Nanobody substitutions against a DUF2116 zinc-ribbon protein

A tyrosine on one of the target's strands, with nanobody side chains gathered around it, is the landmark of this site. The target is a bacterial DUF2116 family Zn-ribbon domain-containing protein, and the surrounding surface mixes aromatic rings with lysines and arginines. Every structure and effect described here is computed, and none comes from a binding measurement.

Target sequence: MKKCPVCESVIVGRTDKKFCSAKCKSVHQYETRQQTEAFYLEVDRQLKINRKILKTYNYKGYTTVRKSALLNDGFNPGFFTHYWKNSRGDVYFFVYDYGFLDLKKSGKNKYLIVQWQEYMRK

Starting nanobody: EVQLVESGGGLVQPGRSLTLSCAASGFPFEDYIMGWYRQAPGKQRELVAAIIASFTHYADSVKGRFTISRDNAKNSIYLQMNSLRPEDTALYYCAATDQDGRDYKTYWGQGTQVTVSS

In silico complex, binder last:
């Protein structure tokens, strides 16, 4: 006797039917994705947060911001999609189309926020 | 005290070149966005070029003709202006900006005049 895995009602119909209704199928699919893809969804969520924060600060094409301000907004510098290294060896970490550079030896502990440029493509 | 001293302006013919210099003191030079602005008579002051670390930004009207550079050992920035045009005529200001997000403070030099005329 087959029972719906969402509501535990008896399933009536074809032997390959797994849910009692389309509603229960949708609930199960949502819950399964949350369980099986948790780490992917965590990373995806943080990347989206990071990009939104960088975009908000980069209203004029370049901006410097204290690291603490970004962290207080929920920015996590460990989450990025790729990097670009200029000819002087500076490494810009990008969250999709917005990047950040650690301004080393800054007495104010700032990031430089920039937008992706075509000359950075390689 | 923040001090910015520009030099290198003058009268030049169209198509010629000039190099502007700005010597800075009184602030942690590497932490500031350094830049050149210009103001023609009757016009608003406009950004020409900015530099922070090795990142540069240029106004569209000067891209490909002007180059900003910096020398951290001398606390100086430079503006190499090539292929000068009469519309580049303006008072050019060195600027230093301490920016933290949308909070910023800009310090200005006294300016150096560039005149491009036949």
């Amino acid at each position: 006797m087959k029972k719906c895995p969402v509501c535990e009602s008896v399933i009536v119909g074809r032997t390959d039917k797994k849910f009692c209704s389309a509603k229960c199928k949708s609930v199960h699919q949502y819950e399964t994705r949350q369980q099986t893809e948790a780490f992917y969804l965590e990373v995806d969520r943080q990347l989206k947060i990071n990009r939104k924060i960088l975009k908000t600060y980069n209203y004029k094409g370049y901006t410097t911001v204290r690291k603490s301000a970004l962290l207080n907004d929920g920015f996590n510098p460990g989450f990025f999609t790729h990097y670009w290294k200029n000819s002087r060896g500076d490494v810009y970490f990008f969250v999709y189309d917005y990047g950040f550079l650690d301004l080393k030896k800054s007495g104010k502990n700032k990031y430089l926020i920039v937008q992706w440029q075509e000359y950075m493509r390689k | 005290e923040v001090q910015l001293v520009e030099s290198g302006g003058g009268l030049v013919q169209p198509g010629r070149s000039l190099t502007l210099s700005c010597a800075a003191s009184g602030f942690p030079f590497e932490d500031y966005i350094m830049g050149w602005y210009r103001q023609a008579p009757g016009k608003q002051r406009e950004l020409v070029a900015a530099i922070i670390a090795s990142f540069t930004h240029y106004a569209d009207s000067v891209k490909g003709r002007f180059t900003i550079s910096r020398d951290n050992a001398k606390n100086s920035i430079y503006l190499q202006m090539n292929s000068l045009r009469p519309e580049d005529t303006a008072l050019y200001y060195c600027a230093a900006t301490d920016q933290d997000g949308r909070d910023y403070k800009t310090y200005w030099g006294q300016g150096t005049q560039v005149t491009v005329s036949s």

Numbering runs sequentially along each chain and follows no antibody scheme. Initially, the binder's CDR1 and CDR2 loops meet that tyrosine, target Tyr62, while CDR3 pairs with the backbone of target Thr64. Each candidate is made from the current lead, the best design so far.

1. What does Arg102Phe do in CDR3? Result: Predicted binding is stronger, and this candidate becomes the current lead. The arginine rests against target Tyr59 alone, whereas the phenylalanine also reaches Thr56 and Tyr57 on the target's helix. An uncharged aromatic ring probably suits this tyrosine-rich patch better than a flexible, charged chain.

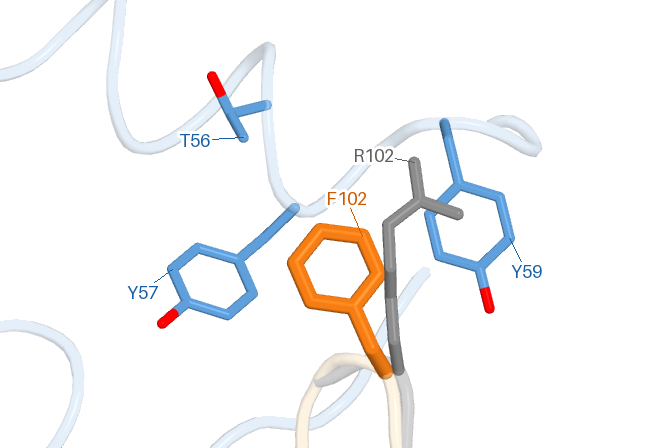
Arg102Phe, with the old side chain gray, the new one orange, and target Thr56, Tyr57 and Tyr59 blue. The close-ups each come from a single predicted structure, whose polar contacts are dashed; the text follows the consensus of the predictions, so the two can differ.

2. How does Asp31Glu fare in CDR1? Result: Predicted binding is about the same, so the current lead stays. The aspartate lies against target Ser106 and Lys108, while the longer glutamate instead hydrogen-bonds to the backbone of target Gly107. The charge is preserved, and the exchange appears roughly even.

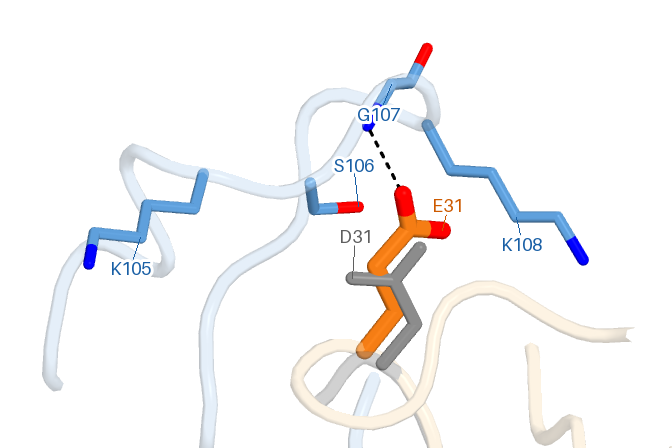
Asp31Glu beside target Ser106, Gly107 and Lys108.

3. What happens when Glu30Asp in CDR1 accompanies Phe102Gly in CDR3? Result: The modelled interaction gets much weaker, and both are discarded. Binder Glu30 only grazes target Lys105, while Phe102 covers target Thr56, Tyr57 and Tyr59. The candidate cannot be placed reliably on the target. Losing the ring is a plausible cause, but neither substitution is tested alone.

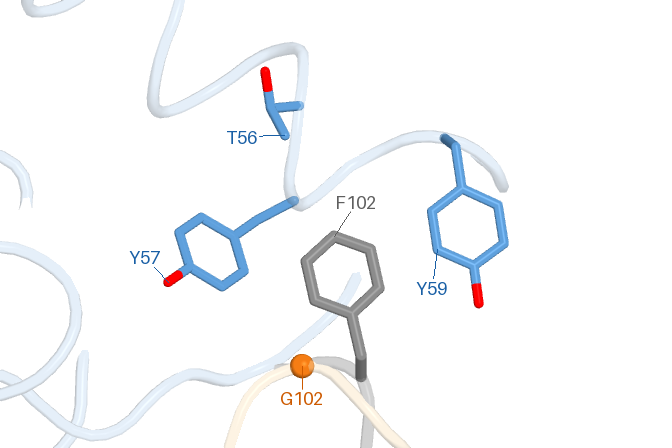
Phe102Gly beside target Thr56, Tyr57 and Tyr59.

4. What follows from Asp100Glu in CDR3? Result: It is predicted to weaken binding greatly and is dropped. The aspartate sits against target Arg66, forming a salt bridge to its side chain and a hydrogen bond to its backbone. Glutamate yields no dependable bound structure. Since the charge is unchanged, side-chain length probably matters here.

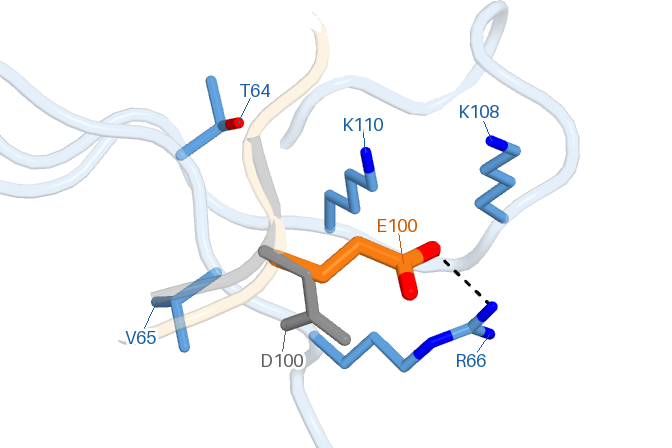
Asp100Glu near target Thr64, Val65 and Arg66.

5. How does Tyr104Ile affect CDR3? Result: The modelled interaction is essentially unchanged, and the current lead keeps tyrosine. Either side chain only brushes target Tyr59, which may explain the tolerance. A new hydrogen bond from binder Gln99 to target Lys60 brings no evident advantage.

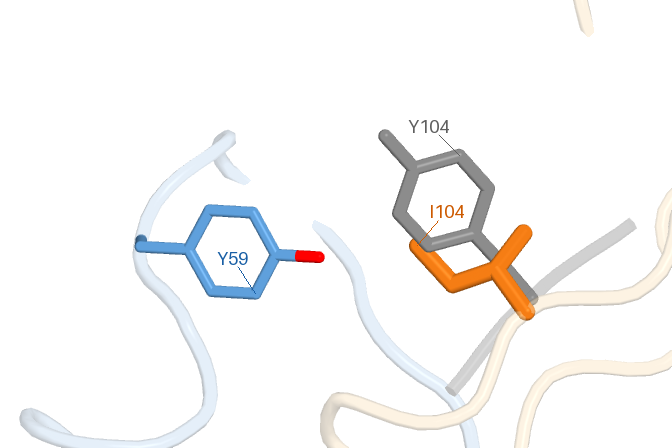
Tyr104Ile beside target Tyr59.

6. What comes of Ile52Gln in CDR2? Result: Predicted binding is weaker, so isoleucine stays. It touches target Thr64 and Leu112, while glutamine keeps only the leucine contact. A polar amide probably fits this largely nonpolar spot less well, even though the backbone of binder Ala53 gains a hydrogen bond to target Tyr92.

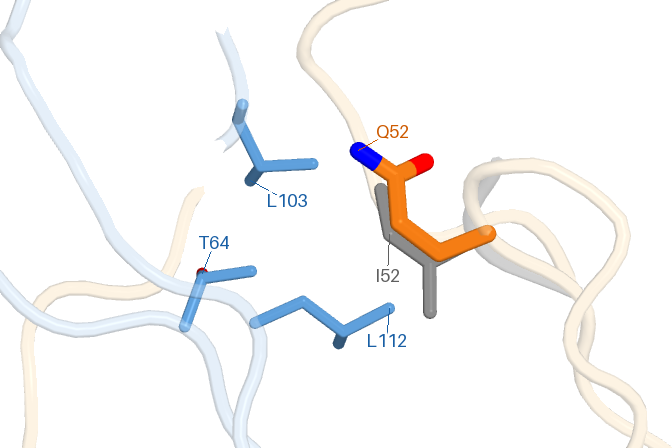
Ile52Gln near target Thr64, Leu103 and Leu112.

7. What about Ile52Tyr at the same position? Result: This is also predicted to weaken binding and is set aside. Tyrosine keeps isoleucine's contacts and adds target Leu103. Binder Asp31 gains a salt bridge to target Lys108, and binder Gln99 gains hydrogen bonds to target Lys60 and Thr63, but binder Ile33 loses touch with target Thr64. These mostly added contacts do not explain the outcome, though a compact nonpolar side chain may simply fit best.

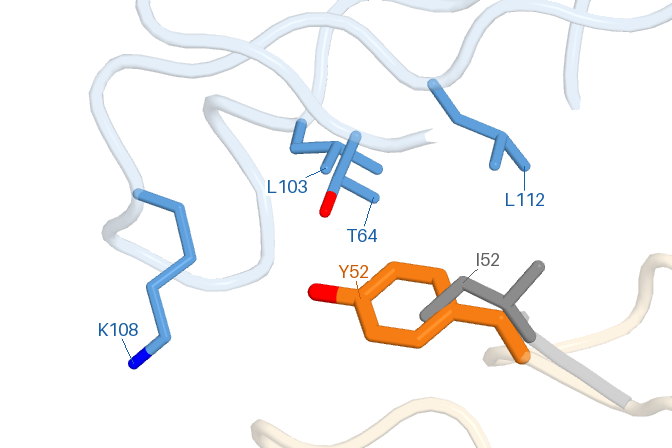
Ile52Tyr near target Thr64, Leu103, Lys108 and Leu112.

8. How does Asp100Thr fare in CDR3? Result: Predicted binding is far weaker, and the current lead stands. Threonine is short and can hydrogen-bond, but it is branched and cannot reproduce aspartate's salt bridge to target Arg66. That may be why no trustworthy arrangement of the complex emerges.

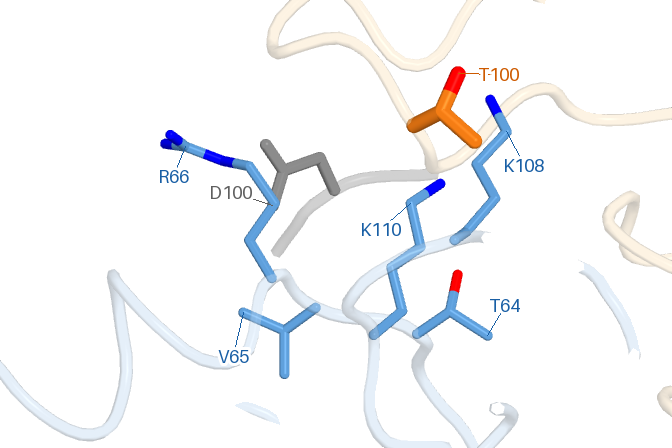
Asp100Thr laid onto the earlier design's pose, near target Thr64, Val65 and Arg66.

9. What do Asp31Glu in CDR1 and Ser54Asp in CDR2 do together? Result: The modelled interaction gets stronger, and both enter the current lead. Binder residue 31 trades contact with target Ser106 and Lys108 for a hydrogen bond to that lysine's backbone. Where serine hydrogen-bonds to target Arg88, aspartate nestles against target Asn86 and Tyr92 and hydrogen-bonds to both. Binder Ile33 and Gln99 lose their packing against target Thr64 and Thr63, respectively. Because Asp31Glu alone is neutral, the gain probably depends on Asp54, whose carboxylate suits these hydrogen-bond donors.

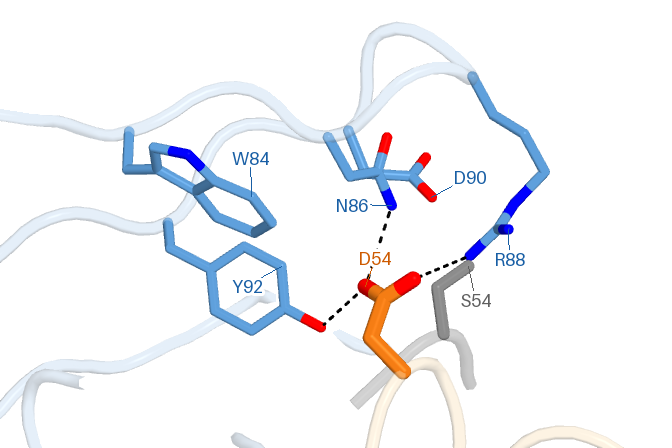
Ser54Asp among target Trp84, Asn86, Arg88, Asp90 and Tyr92.

10. What is the effect of Phe55Arg in CDR2? Result: It is predicted to weaken binding sharply and is not kept. The phenylalanine lies against target Tyr62, Val114 and Gln117, whereas with arginine the binder's placement is uncertain. Replacing a ring with a charge in this mostly hydrophobic patch is the likely cost.

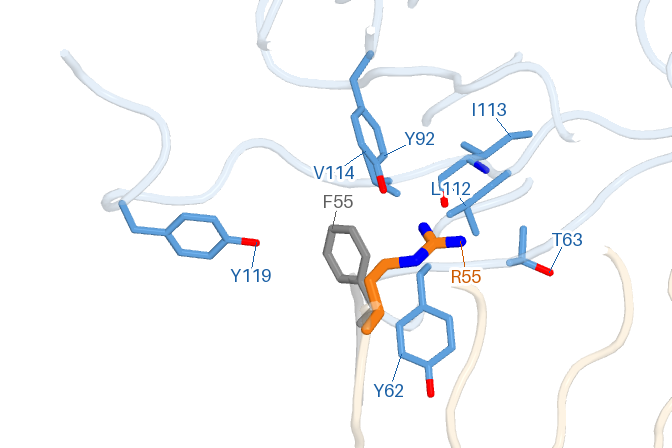
Phe55Arg laid onto the earlier design's pose, near target Tyr62, Tyr92, Leu112 and Val114.

11. What does Gly101Met do in CDR3? Result: The modelled interaction gets much weaker, so glycine stays. Methionine preserves the backbone hydrogen bond with target Thr64 and adds contact with target Tyr57 and Ala69, but neighbouring binder Phe102 loses target Thr56. The added bulk may crowd the loop, although the contacts hardly account for so large an effect.

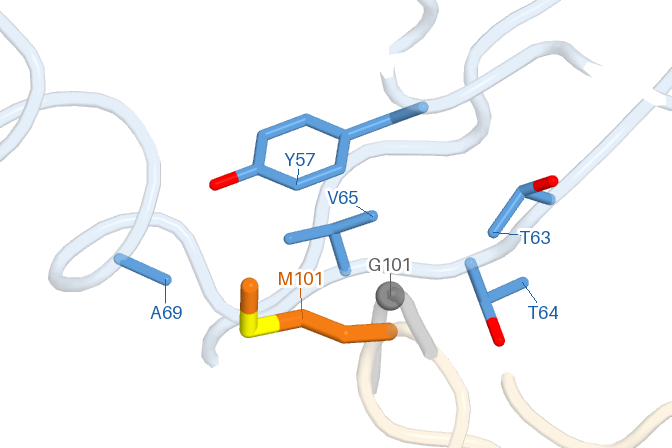
Gly101Met near target Tyr57, Thr64 and Ala69.

12. How does Gln99Ser fare in CDR3? Result: Predicted binding is weaker, and the current lead keeps glutamine. Both residues use their backbone to hydrogen-bond with target Thr64 and Lys110, and serine adds a bond to target Thr63. The contacts leave this loss unexplained.

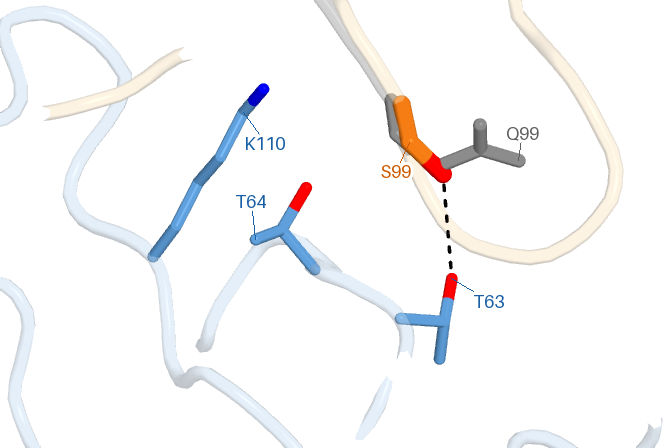
Gln99Ser beside target Thr63, Thr64 and Lys110.

13. What follows from Glu31Arg in CDR1? Result: Predicted binding is much weaker, and the substitution is rejected. The glutamate hydrogen-bonds to the backbone of target Lys108, while the arginine candidate has no reliable placement. Either acid is tolerated here, so repulsion between arginine and this lysine-rich target loop is a reasonable inference.

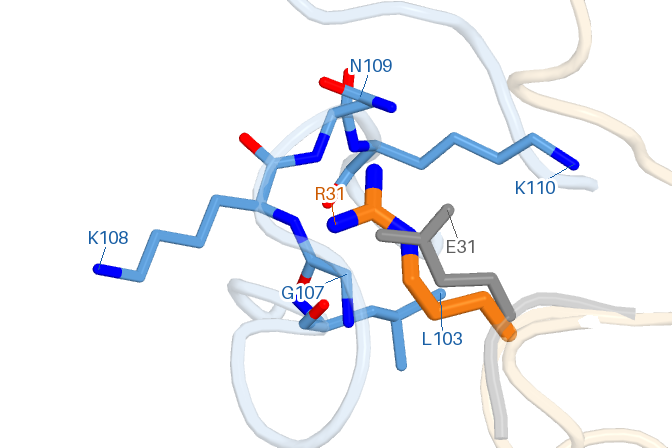
Glu31Arg laid onto the earlier design's pose, near target Lys108, Asn109 and Lys110.

14. What happens with Asp54Ser in CDR2 plus Gln99Ser in CDR3? Result: The pair is predicted to weaken binding greatly, and neither is kept. Binder Ser54 hydrogen-bonds to target Asn86 and Asp90 but lacks aspartate's packing and its bond to target Tyr92. Binder Ser99 again keeps its backbone bonds and adds one to target Thr63. The loss exceeds that from Gln99Ser alone, which supports a contribution from Asp54.

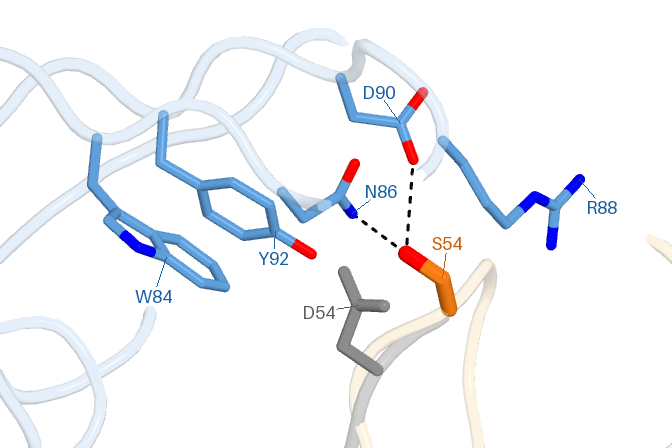
Asp54Ser among target Asn86, Arg88, Asp90 and Tyr92.

15. What comes of Asp100Ser in CDR3? Result: The modelled interaction gets far weaker, so aspartate remains. Small, neutral serine cannot form the salt bridge to target Arg66, and the bound structure is too uncertain to interpret. Taken with the glutamate and threonine candidates, this suggests that the position needs both negative charge and short reach.

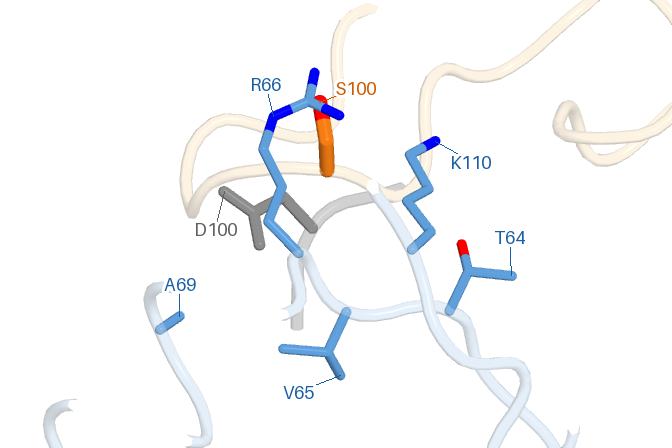
Asp100Ser laid onto the earlier design's pose, near target Val65, Arg66 and Ala69.

16. What is the effect of His57Glu in CDR2? Result: It is predicted to strengthen binding and joins the current lead. Histidine leans against target Tyr62, whereas glutamate hydrogen-bonds to it, plausibly because a carboxylate is a good partner for the tyrosine hydroxyl. Changes elsewhere may also help: binder Glu31 bonds to the backbone of target Lys110, and binder Gln99 regains contact with target Thr63 and bonds to the backbone of target Thr64.

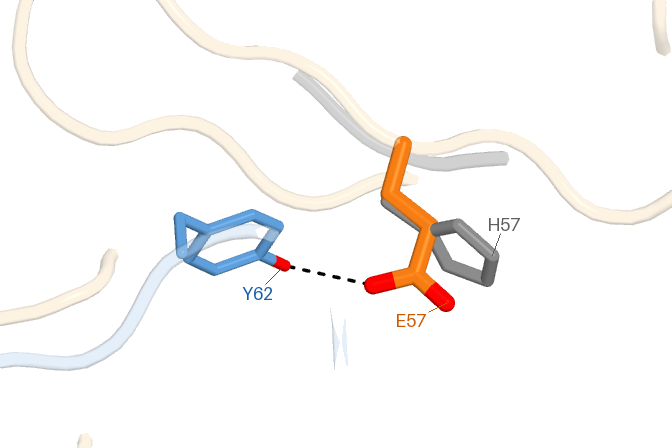
His57Glu beside target Tyr62.

17. How does Gln99Ile fare in CDR3? Result: Predicted binding is weaker, and glutamine stays. Isoleucine retains the main-chain bonds to target Thr64 and Lys110, but loses glutamine's contact with target Thr63 and its side-chain bond to the Thr64 backbone. Binder Tyr104 also loses a hydrogen bond to target Tyr59. Since serine falls short too, length and polarity may both matter.

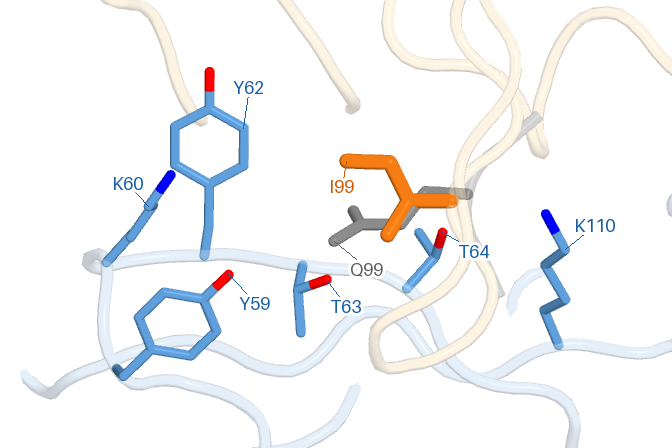
Gln99Ile near target Tyr59, Thr63, Thr64 and Lys110.

The best design overall is candidate 16, which carries Asp31Glu, Ser54Asp, His57Glu and Arg102Phe. Its predicted binding is far stronger than that of the starting nanobody, and its interface is modelled with confidence.

Final sequence: EVQLVESGGGLVQPGRSLTLSCAASGFPFEEYIMGWYRQAPGKQRELVAAIIADFTEYADSVKGRFTISRDNAKNSIYLQMNSLRPEDTALYYCAATDQDGFDYKTYWGQGTQVTVSS

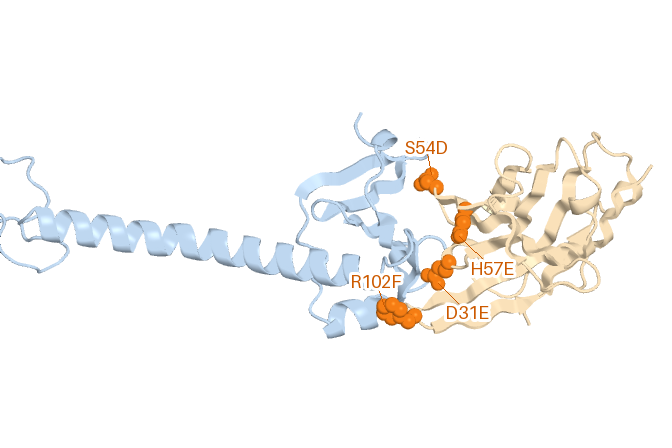
The whole final complex, with the target pale blue, the binder pale orange and the side chains that differ from the start as orange spheres.

What does this target want from a binder? In CDR3, the predictions favor a short acid, Asp100, against target Arg66, with Gln99 and Gly101 bonding along the target strand at Thr64. An aromatic Phe102 covers target Thr56, Tyr57 and Tyr59. Binder Asp98 forms a salt bridge with target Lys110, though its importance is untested.

In CDR2, they favor compact, nonpolar Ile52 and aromatic Phe55 on the surface formed by target Tyr62, Leu112 and Val114. Acids suit the polar groups nearby: binder Glu57 pairs with target Tyr62, and binder Asp54 with target Asn86, Arg88 and Tyr92. In CDR1, they favor an acid at position 31, facing the target's lysine-rich loop.

The predictions argue against arginine at binder positions 31 and 55, glutamine or tyrosine at 52, serine or isoleucine at 99, bulk at 101, and a longer or uncharged replacement for Asp100.